# Shaping a nanobody against a DUF6455 protein

Our target is a DUF6455 domain-containing protein from a Hyphomicrobiaceae bacterium. The site is mostly helical, with loops at its edges, and it mixes hydrophobic and polar side chains.

Here is the target: MTRPMVDRPMVDHVAQRERRLIDLITRLGVNISRFTRADHGTMFAKASWNCICCTHPDVCLDWITRRTAGEPAVPPRFCPNCELLRDFVGFPMN

And here is the starting nanobody: QVQLQESGGGLVQAGGSLRLSCAASGRISSTYPFGWFRQAPGKEREFVATINWDGGSTYYTDSVKGRFTISRDNAKNTVYLQMNSLKPDDTAVYYCAAPGFLPGRRGYYSADVYWGQGTQVTVSS

This is the structural model for those sequences.
Amino acid sequence: MTRPMVDRPMVDHVAQRERRLIDLITRLGVNISRFTRADHGTMFAKASWNCICCTHPDVCLDWITRRTAGEPAVPPRFCPNCELLRDFVGFPMN
Amino acid sequence: QVQLQESGGGLVQAGGSLRLSCAASGRISSTYPFGWFRQAPGKEREFVATINWDGGSTYYTDSVKGRFTISRDNAKNTVYLQMNSLKPDDTAVYYCAAPGFLPGRRGYYSADVYWGQGTQVTVSS
């Protein structure tokens, strides 16, 4: 008789989606410090909730793993954070 | 701090309906997001539905679209999940959830989630 599967805390899901968000914005060249401080520090929480509730985790992983250096910094349309990230890609430095 | 308490679960025959309630305590804005997640035994907790940060946009996982409806009553600080056309595959503990903030560290904040204790939904064949 095989062992019953052990229930897993929701922490694994939340942690996975936070890592996915960080991976995606890193691939887009988003300034993480600027992004997390935006909107009085609530921007990261908003983006994280969108990612936690996202129904495209496999598409997101494929996008992250296949992205190459030099590609345009354009947020992918499947991403629920696409519009949120638009103002943070292609950052002008003054 | 936000505390969440689910109610309304139970046993129902396939094709039936249930309405789950999630009472929120604490001072929260009328646009604060809420979500429903579910977990079957031996599986990871999965997203079901959310009302997002804009106070009204709703999103659903594909397997429940057209059958489940999330709504809120801001006067009662309560979020609902109306579940119609229930299937045995919908059997799970359903959790109400809301985002939290953690104290900032080194130039950014970490996300967190407040969870309710869960309510069991069992759909018999």
């Amino acid at each position: 008789m095989t062992r019953p599967m052990v229930d897993r805390p929701m922490v694994d899901h939340v942690a996975q989606r936070e890592r996915r968000l960080i991976d995606l914005i890193t691939r887009l060249g988003v300034n993480i410090s600027r992004f997390t401080r935006a909107d009085h520090g609530t921007m990261f929480a908003k983006a994280s909730w969108n990612c936690i509730c996202c129904t495209h985790p496999d598409v997101c992983l494929d996008w992250i793993t296949r992205r190459t250096a030099g590609e345009p910094a354009v947020p992918p349309r499947f991403c629920p954070n696409c519009e949120l990230l638009r103002d943070f890609v292609g950052f002008p430095m003054n | 701090q936000v505390q969440l308490q689910e109610s309304g679960g139970g046993l129902v025959q396939a094709g039936g309906s249930l309405r789950l309630s999630c009472a929120a305590s604490g001072r929260i804005s009328s646009t604060y997001p809420f979500g429903w997640f579910r977990q079957a035994p031996g599986k990871e907790r999965e997203f079901v539905a959310t009302i997002n940060w804009d106070g009204g946009s709703t999103y659903y996982t594909d397997s429940v679209k057209g059958r489940f409806t999330i709504s809120r009553d801001n006067a009662k600080n309560t979020v609902y999940l109306q579940m119609n056309s229930l299937k045995p595959d919908d059997t799970a503990v359903y959790y109400c959830a809301a985002p939290g903030f953690l104290p900032g560290r080194r130039g950014y904040y970490s996300a967190d989630v407040y969870w309710g204790q869960g309510t069991q939904v069992t759909v018999s064949s």

All the structures and binding effects we discuss are computed predictions, and none has been measured.

At the outset, the binder's P33, A97, P99 and V113 gather around target W49. In CDR2, T50 hydrogen-bonds to that tryptophan and N52 to target N50. Framework residues contribute too, with F37 against target I52 and F47 against target C53 and T55.

Numbering runs sequentially along each chain, without an antibody scheme, and residues are the binder's unless I call them the target's. Each step is made on, and compared with, the best design so far, the current lead.

## Step 1: T50V and N52I

We begin with T50V and N52I, and the design ranks far lower. Neither new side chain can form the hydrogen bonds the old ones make to target W49 and N50. That may be the cost, but the variant cannot be placed reliably on the target, so we have no new contacts to inspect.

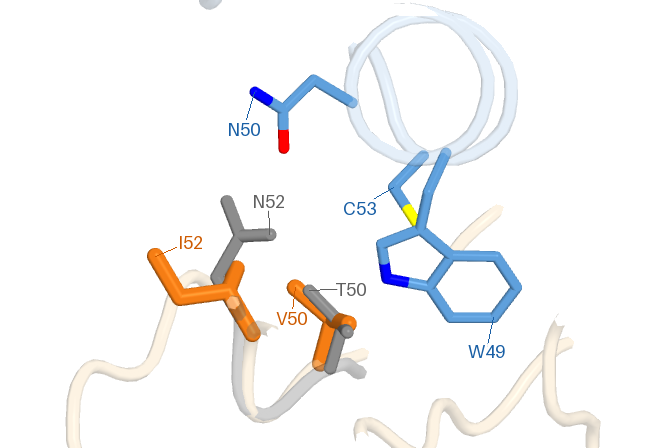
T50V and N52I are shown with target W49, N50 and C53, with old side chains in gray, new ones in orange and target residues in blue. Here and below, any dashes link polar atoms that lie close in one sampled model; the text counts only contacts that most of the models share.

## Step 2: T50Q and G107S

Pairing T50Q with G107S is predicted to impair binding. Q50 keeps threonine's hydrogen bond to target W49 and its contact with target C53, but nearby N52 loses its bond to target N50. Position 107 gives up a faint touch on target S33, T36 and R37. The longer glutamine may disturb CDR2, though either swap could be responsible.

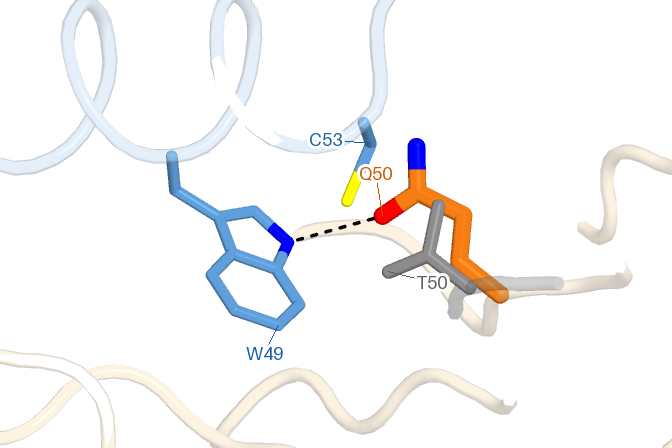
T50Q is shown with target W49 and C53.

## Step 3: G35Y and G107D

With G35Y and G107D, the design ranks far lower. G35 originally grazes target W49, and G107 skims the patch around target T36. Glycine fits spaces and backbone shapes that other residues cannot, so crowding or strain is plausible, but there is no dependable pose to check this against.

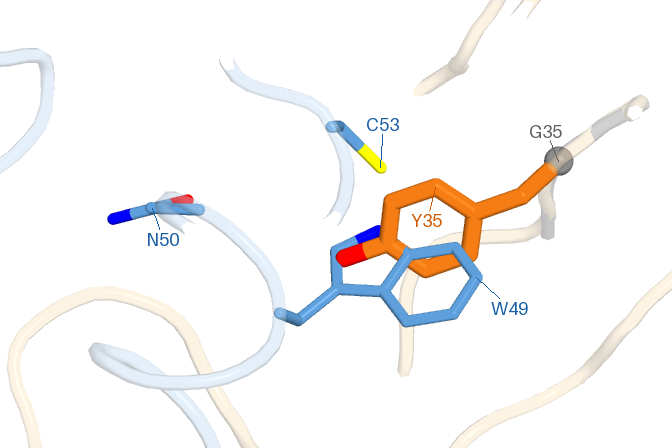
G35Y is laid onto the earlier design's pose, with target W49, N50 and C53.

## Step 4: L102K

The single swap L102K ranks higher and becomes the current lead. Neither leucine nor lysine holds a lasting contact with the target, so the effect is probably indirect, perhaps because lysine suits solvent and lets CDR3 settle differently.

Look at what changes around it. F101 reaches target K46, and Y109 forms a backbone-to-backbone hydrogen bond with target G41. W53 takes over from N52 in bonding to target N50 and leaves target A45, while T50 loses its bond to target W49.

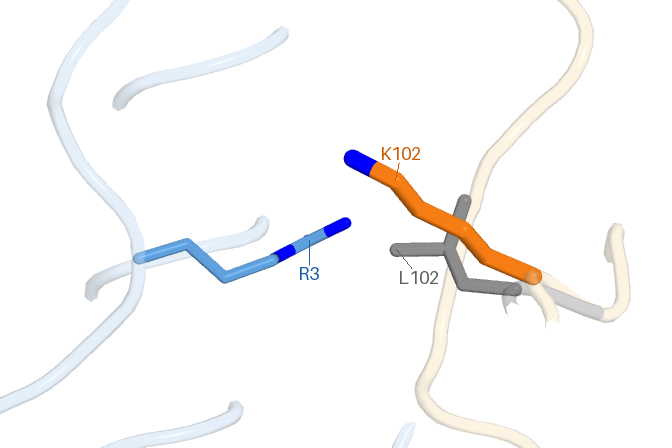
L102K is shown with target R3.

## Step 5: P99F and A111L

Next come P99F and A111L, which are predicted to impair binding severely. Where proline meets target W49, F99 also reaches target M10 and I52. Position 111 trades light contact with target E18, A45 and S48 for target V14. Meanwhile W53 loses its bond to target N50, A97 leaves target W49, and F101 leaves target K46. The combined bulk may be displacing useful contacts.

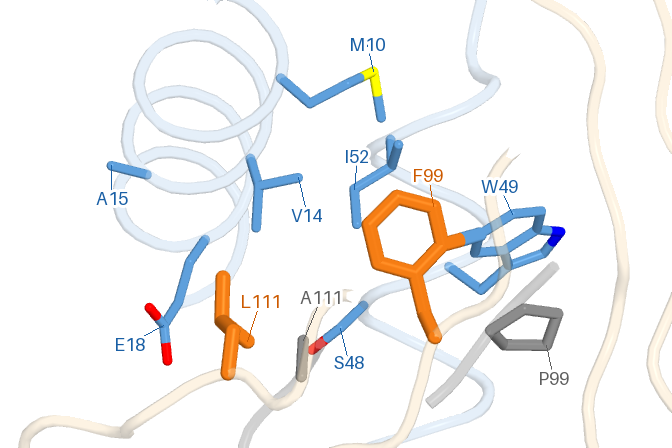
A111L and P99F appear with target M10, V14, A15, E18, S48, W49 and I52.

## Step 6: R106P

On its own, R106P ranks lower. Neither residue steadily engages the target, yet the binder shifts. R45 leaves target M10, and W53 lets go of target W49 and N50 while picking up target A45. Proline restricts the backbone, so we can suspect a change in the shape of CDR3.

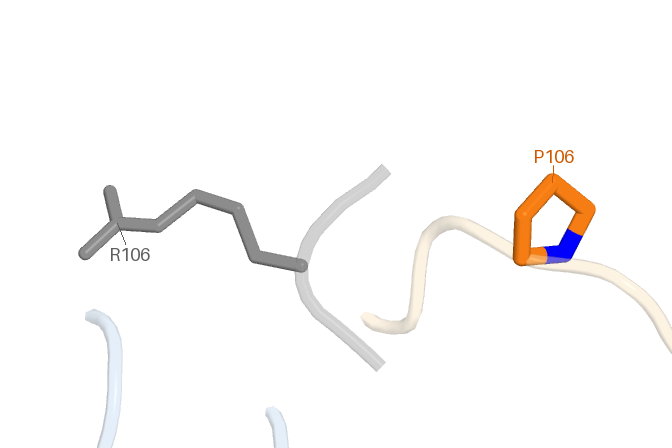
R106P is shown with the old binder laid onto the new pose and no target residue close enough to draw.

## Step 7: Y108F and V113L

Y108F together with V113L is predicted to impair binding. Y108 lies against target T36, G41 and F44, whereas F108 keeps only target T36. L113 adds target I52 to valine's contacts with target V14 and W49. The pose moves, and Y109 loses its backbone bond to target G41. Either the missing hydroxyl or the larger leucine might unseat this part of CDR3.

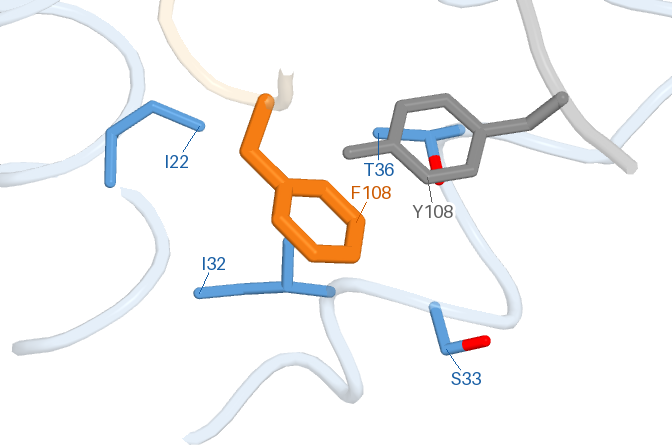
Y108F is shown with target I22, I32, S33 and T36, with the old binder laid onto the new pose.

## Step 8: P33A and A111L

Combine P33A with A111L, and the design ranks lower. A33 still meets target W49, and L111 turns alanine's glancing contacts into packing against target S48 and I52. Locally that looks reasonable, but Y108 loses target G41, and Y109 loses its backbone bond there. Those losses may outweigh the added hydrophobic contact.

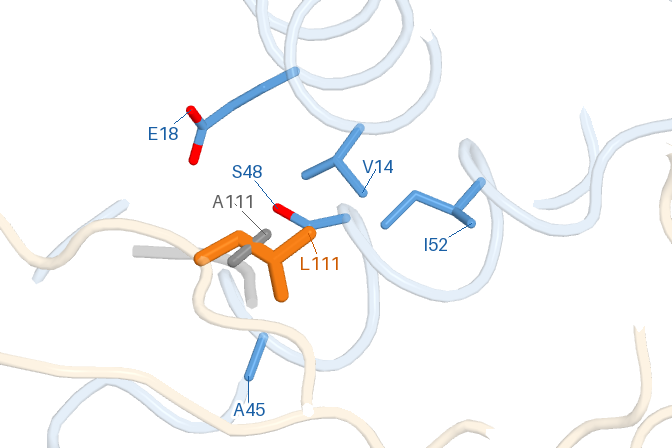
A111L appears with target V14, E18, A45, S48 and I52.

## Step 9: F101Y and Y108Q

The pair F101Y and Y108Q ranks lower than the current lead. F101 covers target T42, A45 and K46, but tyrosine finds no stable contact. Q108 only brushes target S33, T36 and R37, and the Y109 backbone bond disappears. Both swaps add polarity where aromatic rings were packing, which this surface may tolerate poorly.

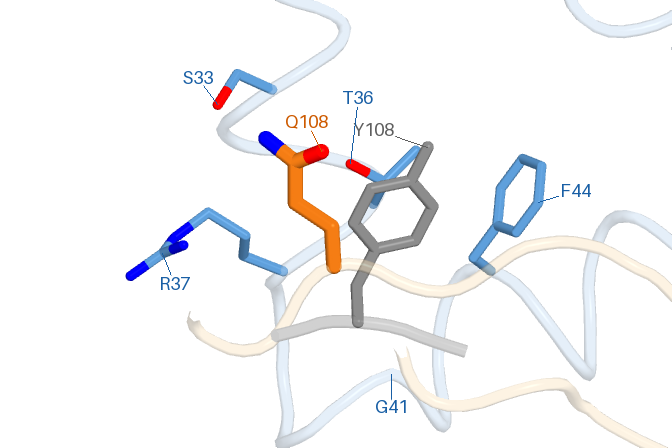
Y108Q is shown with target S33, T36, R37, G41 and F44.

## Step 10: P33A and Y108Q

Bringing P33A and Y108Q together is predicted to impair binding. A33 stays on target W49, but Q108 keeps none of tyrosine's packing. The binder repositions, so Y32 bonds to the backbone of target A45 and K46 while W53 loses target K46, W49 and N50. The new hydrogen bonds apparently do not repay what is lost.

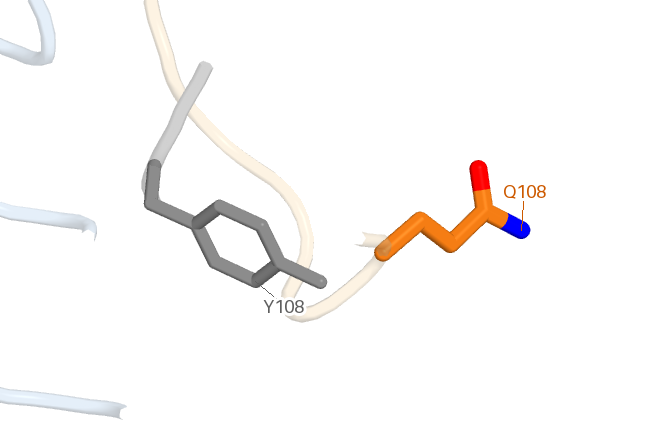
Y108Q is shown with the old binder laid onto the new pose and no target residue within drawing range.

## Step 11: Y59R and P99F

Now take Y59R with P99F. The pair is predicted to improve binding, and both swaps join L102K in the current lead.

Y59 has no lasting contact, whereas R59 rests on target C53 and hydrogen-bonds to its backbone. Arginine's length and hydrogen-bond donors suit it to reaching a backbone carbonyl. F99 keeps target W49 and adds target A45, although W53 and A97 come off that tryptophan. Given step 5, it is tempting to credit arginine, but neither swap is tested alone.

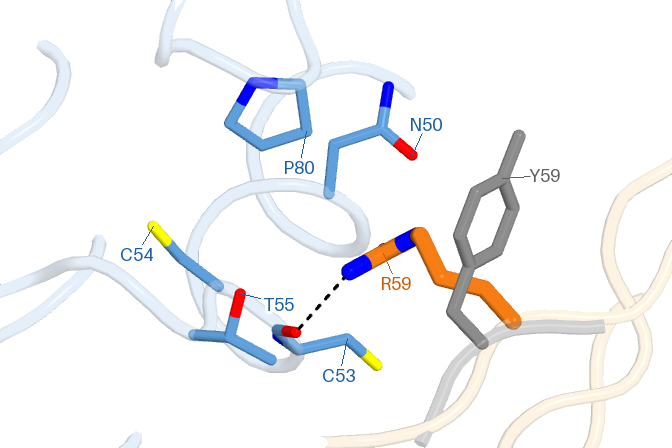
Y59R appears with target N50, C53, C54, T55 and P80.

## Step 12: Y32N and A111L

With Y32N and A111L, the design ranks higher, and we carry both forward. Position 32 has no steady partner before or after. L111 extends alanine's contact with target A45 to target S48 and W49, plausibly filling space along the helix. In the framework, R45 leaves target M10 for a backbone hydrogen bond to target H13, which F37 also meets.

Remember that A111L belongs to lower-ranking pairs in steps 5 and 8. Its value may depend on its surroundings, and we cannot separate it from Y32N here.

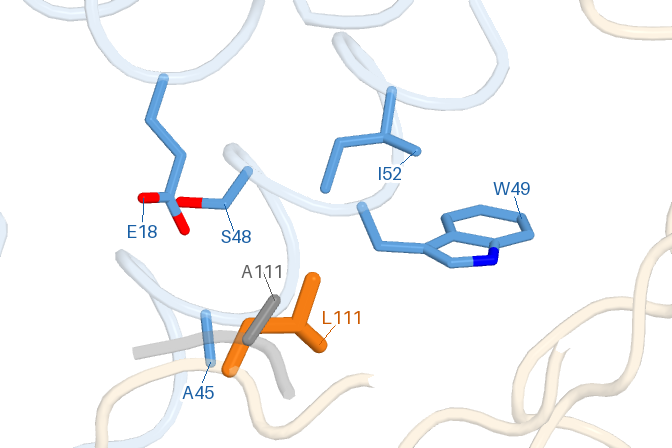
A111L is shown with target E18, A45, S48, W49 and I52.

## Step 13: I51L and Y108A

I51L plus Y108A ranks far lower. Position 51 only grazes target W49 with either side chain, while trimming Y108 to alanine removes its contact with target T36. T50, N52 and R59 also stop packing against target W49. The missing ring is the likelier cause, given the other swaps at 108, but I51L could alter CDR2 from within.

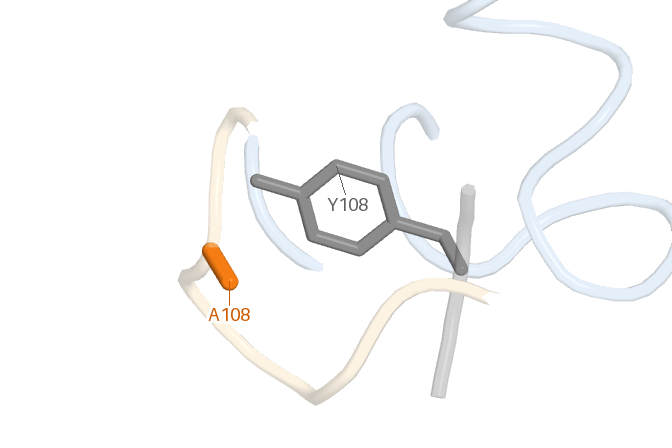
Y108A is shown with the old binder laid onto the new pose and no target residue near enough to include.

## Step 14: S110I

S110I leaves predicted binding essentially unchanged, so the current lead keeps serine. S110 skims target A45, and isoleucine does little more at target F44 and A45, although Y108 regains target F44. This position seems too peripheral for the extra hydrophobic surface to matter.

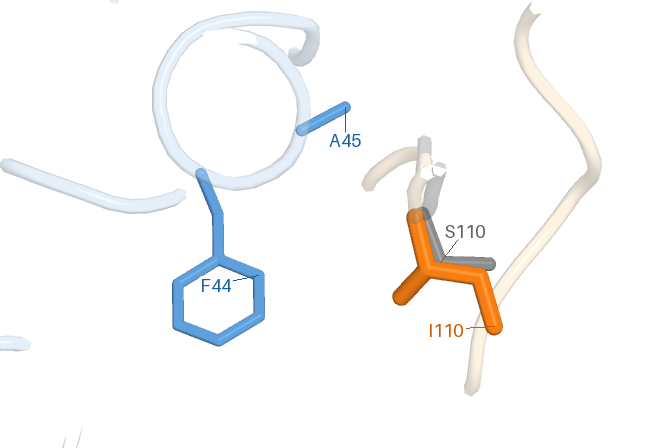
S110I appears with target F44 and A45.

## Step 15: P33M and F99Y

Together, P33M and F99Y are predicted to impair binding. M33 reaches beyond target W49 to target A45 and K46. F99 lies against target W49, I52 and C53, while Y99 gives up the cysteine and hydrogen-bonds to target E18 and S48.

Why might those bonds not help? The binder shifts, taking F37 off target H13 and I52 and breaking the R45 bond to target H13. The larger side chains may gain their contacts at the framework's expense.

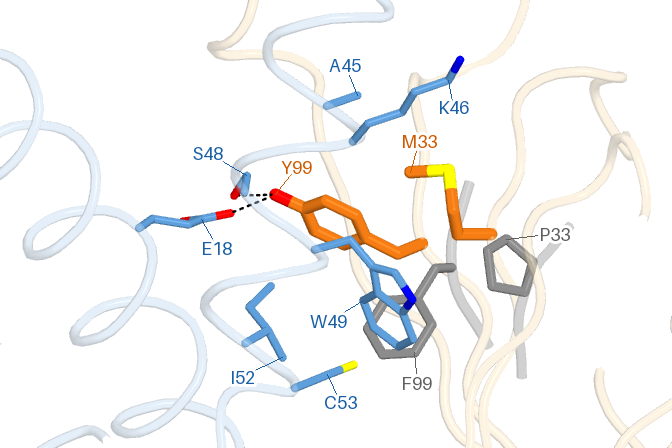
F99Y and P33M are shown with target E18, A45, K46, S48, W49, I52 and C53.

## Step 16: T50V

Made alone, T50V ranks far lower. T50 touches target W49 and C53, but valine keeps only the tryptophan. R59 loses target W49 and its bond to target N50, and R45 loses its bond to target H13.

Valine is nearly threonine's size, which points to the hydroxyl. Yet T50 has no hydrogen bond to target W49 in the current lead, so losing that bond cannot be the reason. Threonine may instead help organize its neighbors.

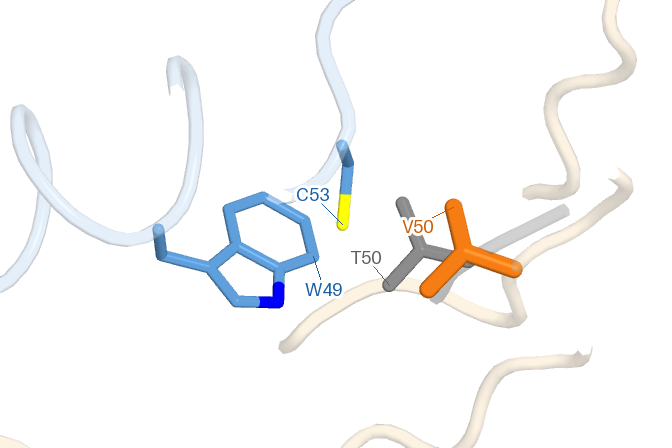
T50V is shown with target W49 and C53.

## The resulting design

The best design comes from step 12. It carries Y32N, Y59R, P99F, L102K and A111L, and it ranks far higher than the start, with a confidently predicted interface.

Here is its sequence: QVQLQESGGGLVQAGGSLRLSCAASGRISSTNPFGWFRQAPGKEREFVATINWDGGSTRYTDSVKGRFTISRDNAKNTVYLQMNSLKPDDTAVYYCAAFGFKPGRRGYYSLDVYWGQGTQVTVSS

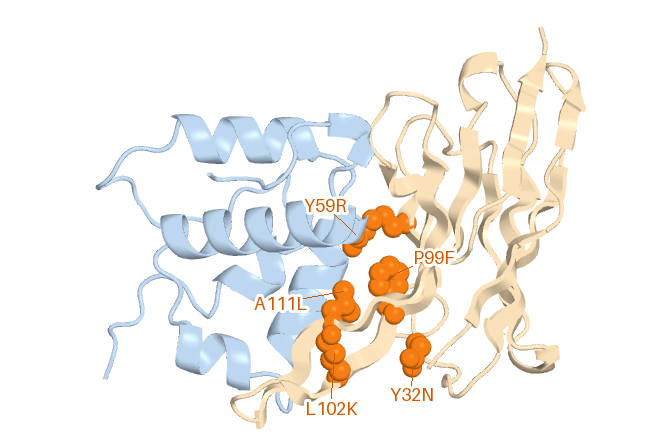
The whole final complex shows the target in pale blue and the binder in pale orange, with side chains that differ from the start as orange spheres.

## What this target wants

The predictions favor a close, largely hydrophobic fit around target W49, using proline at binder position 33, tryptophan at 53, phenylalanine at 99 and leucine at 111. Beside it they favor a small, polar threonine at 50, and an arginine at 59 that bonds to target N50 and the backbone of target C53. F99 and L111 appear in both higher- and lower-ranking pairs, so treat them as dependent on context.

Around that center, the favored design puts F101 against target T42, A45 and K46, Y108 against target T36, and the Y109 backbone on target G41. The framework holds the other flanks, with F37 and R45 at target H13, E44 at target Q16, and F47 at target C53 and T55. Away from direct contact, lysine is preferred to leucine at 102.

The predictions argue against valine at 50 and proline at 106. With less certainty, because the swaps come in pairs, they also discourage replacing P33, G35, G107 or Y108, or adding a hydroxyl to F99 or F101. Above all, they favor new contacts that leave the CDR3 backbone bond and the framework's hold on the target in place.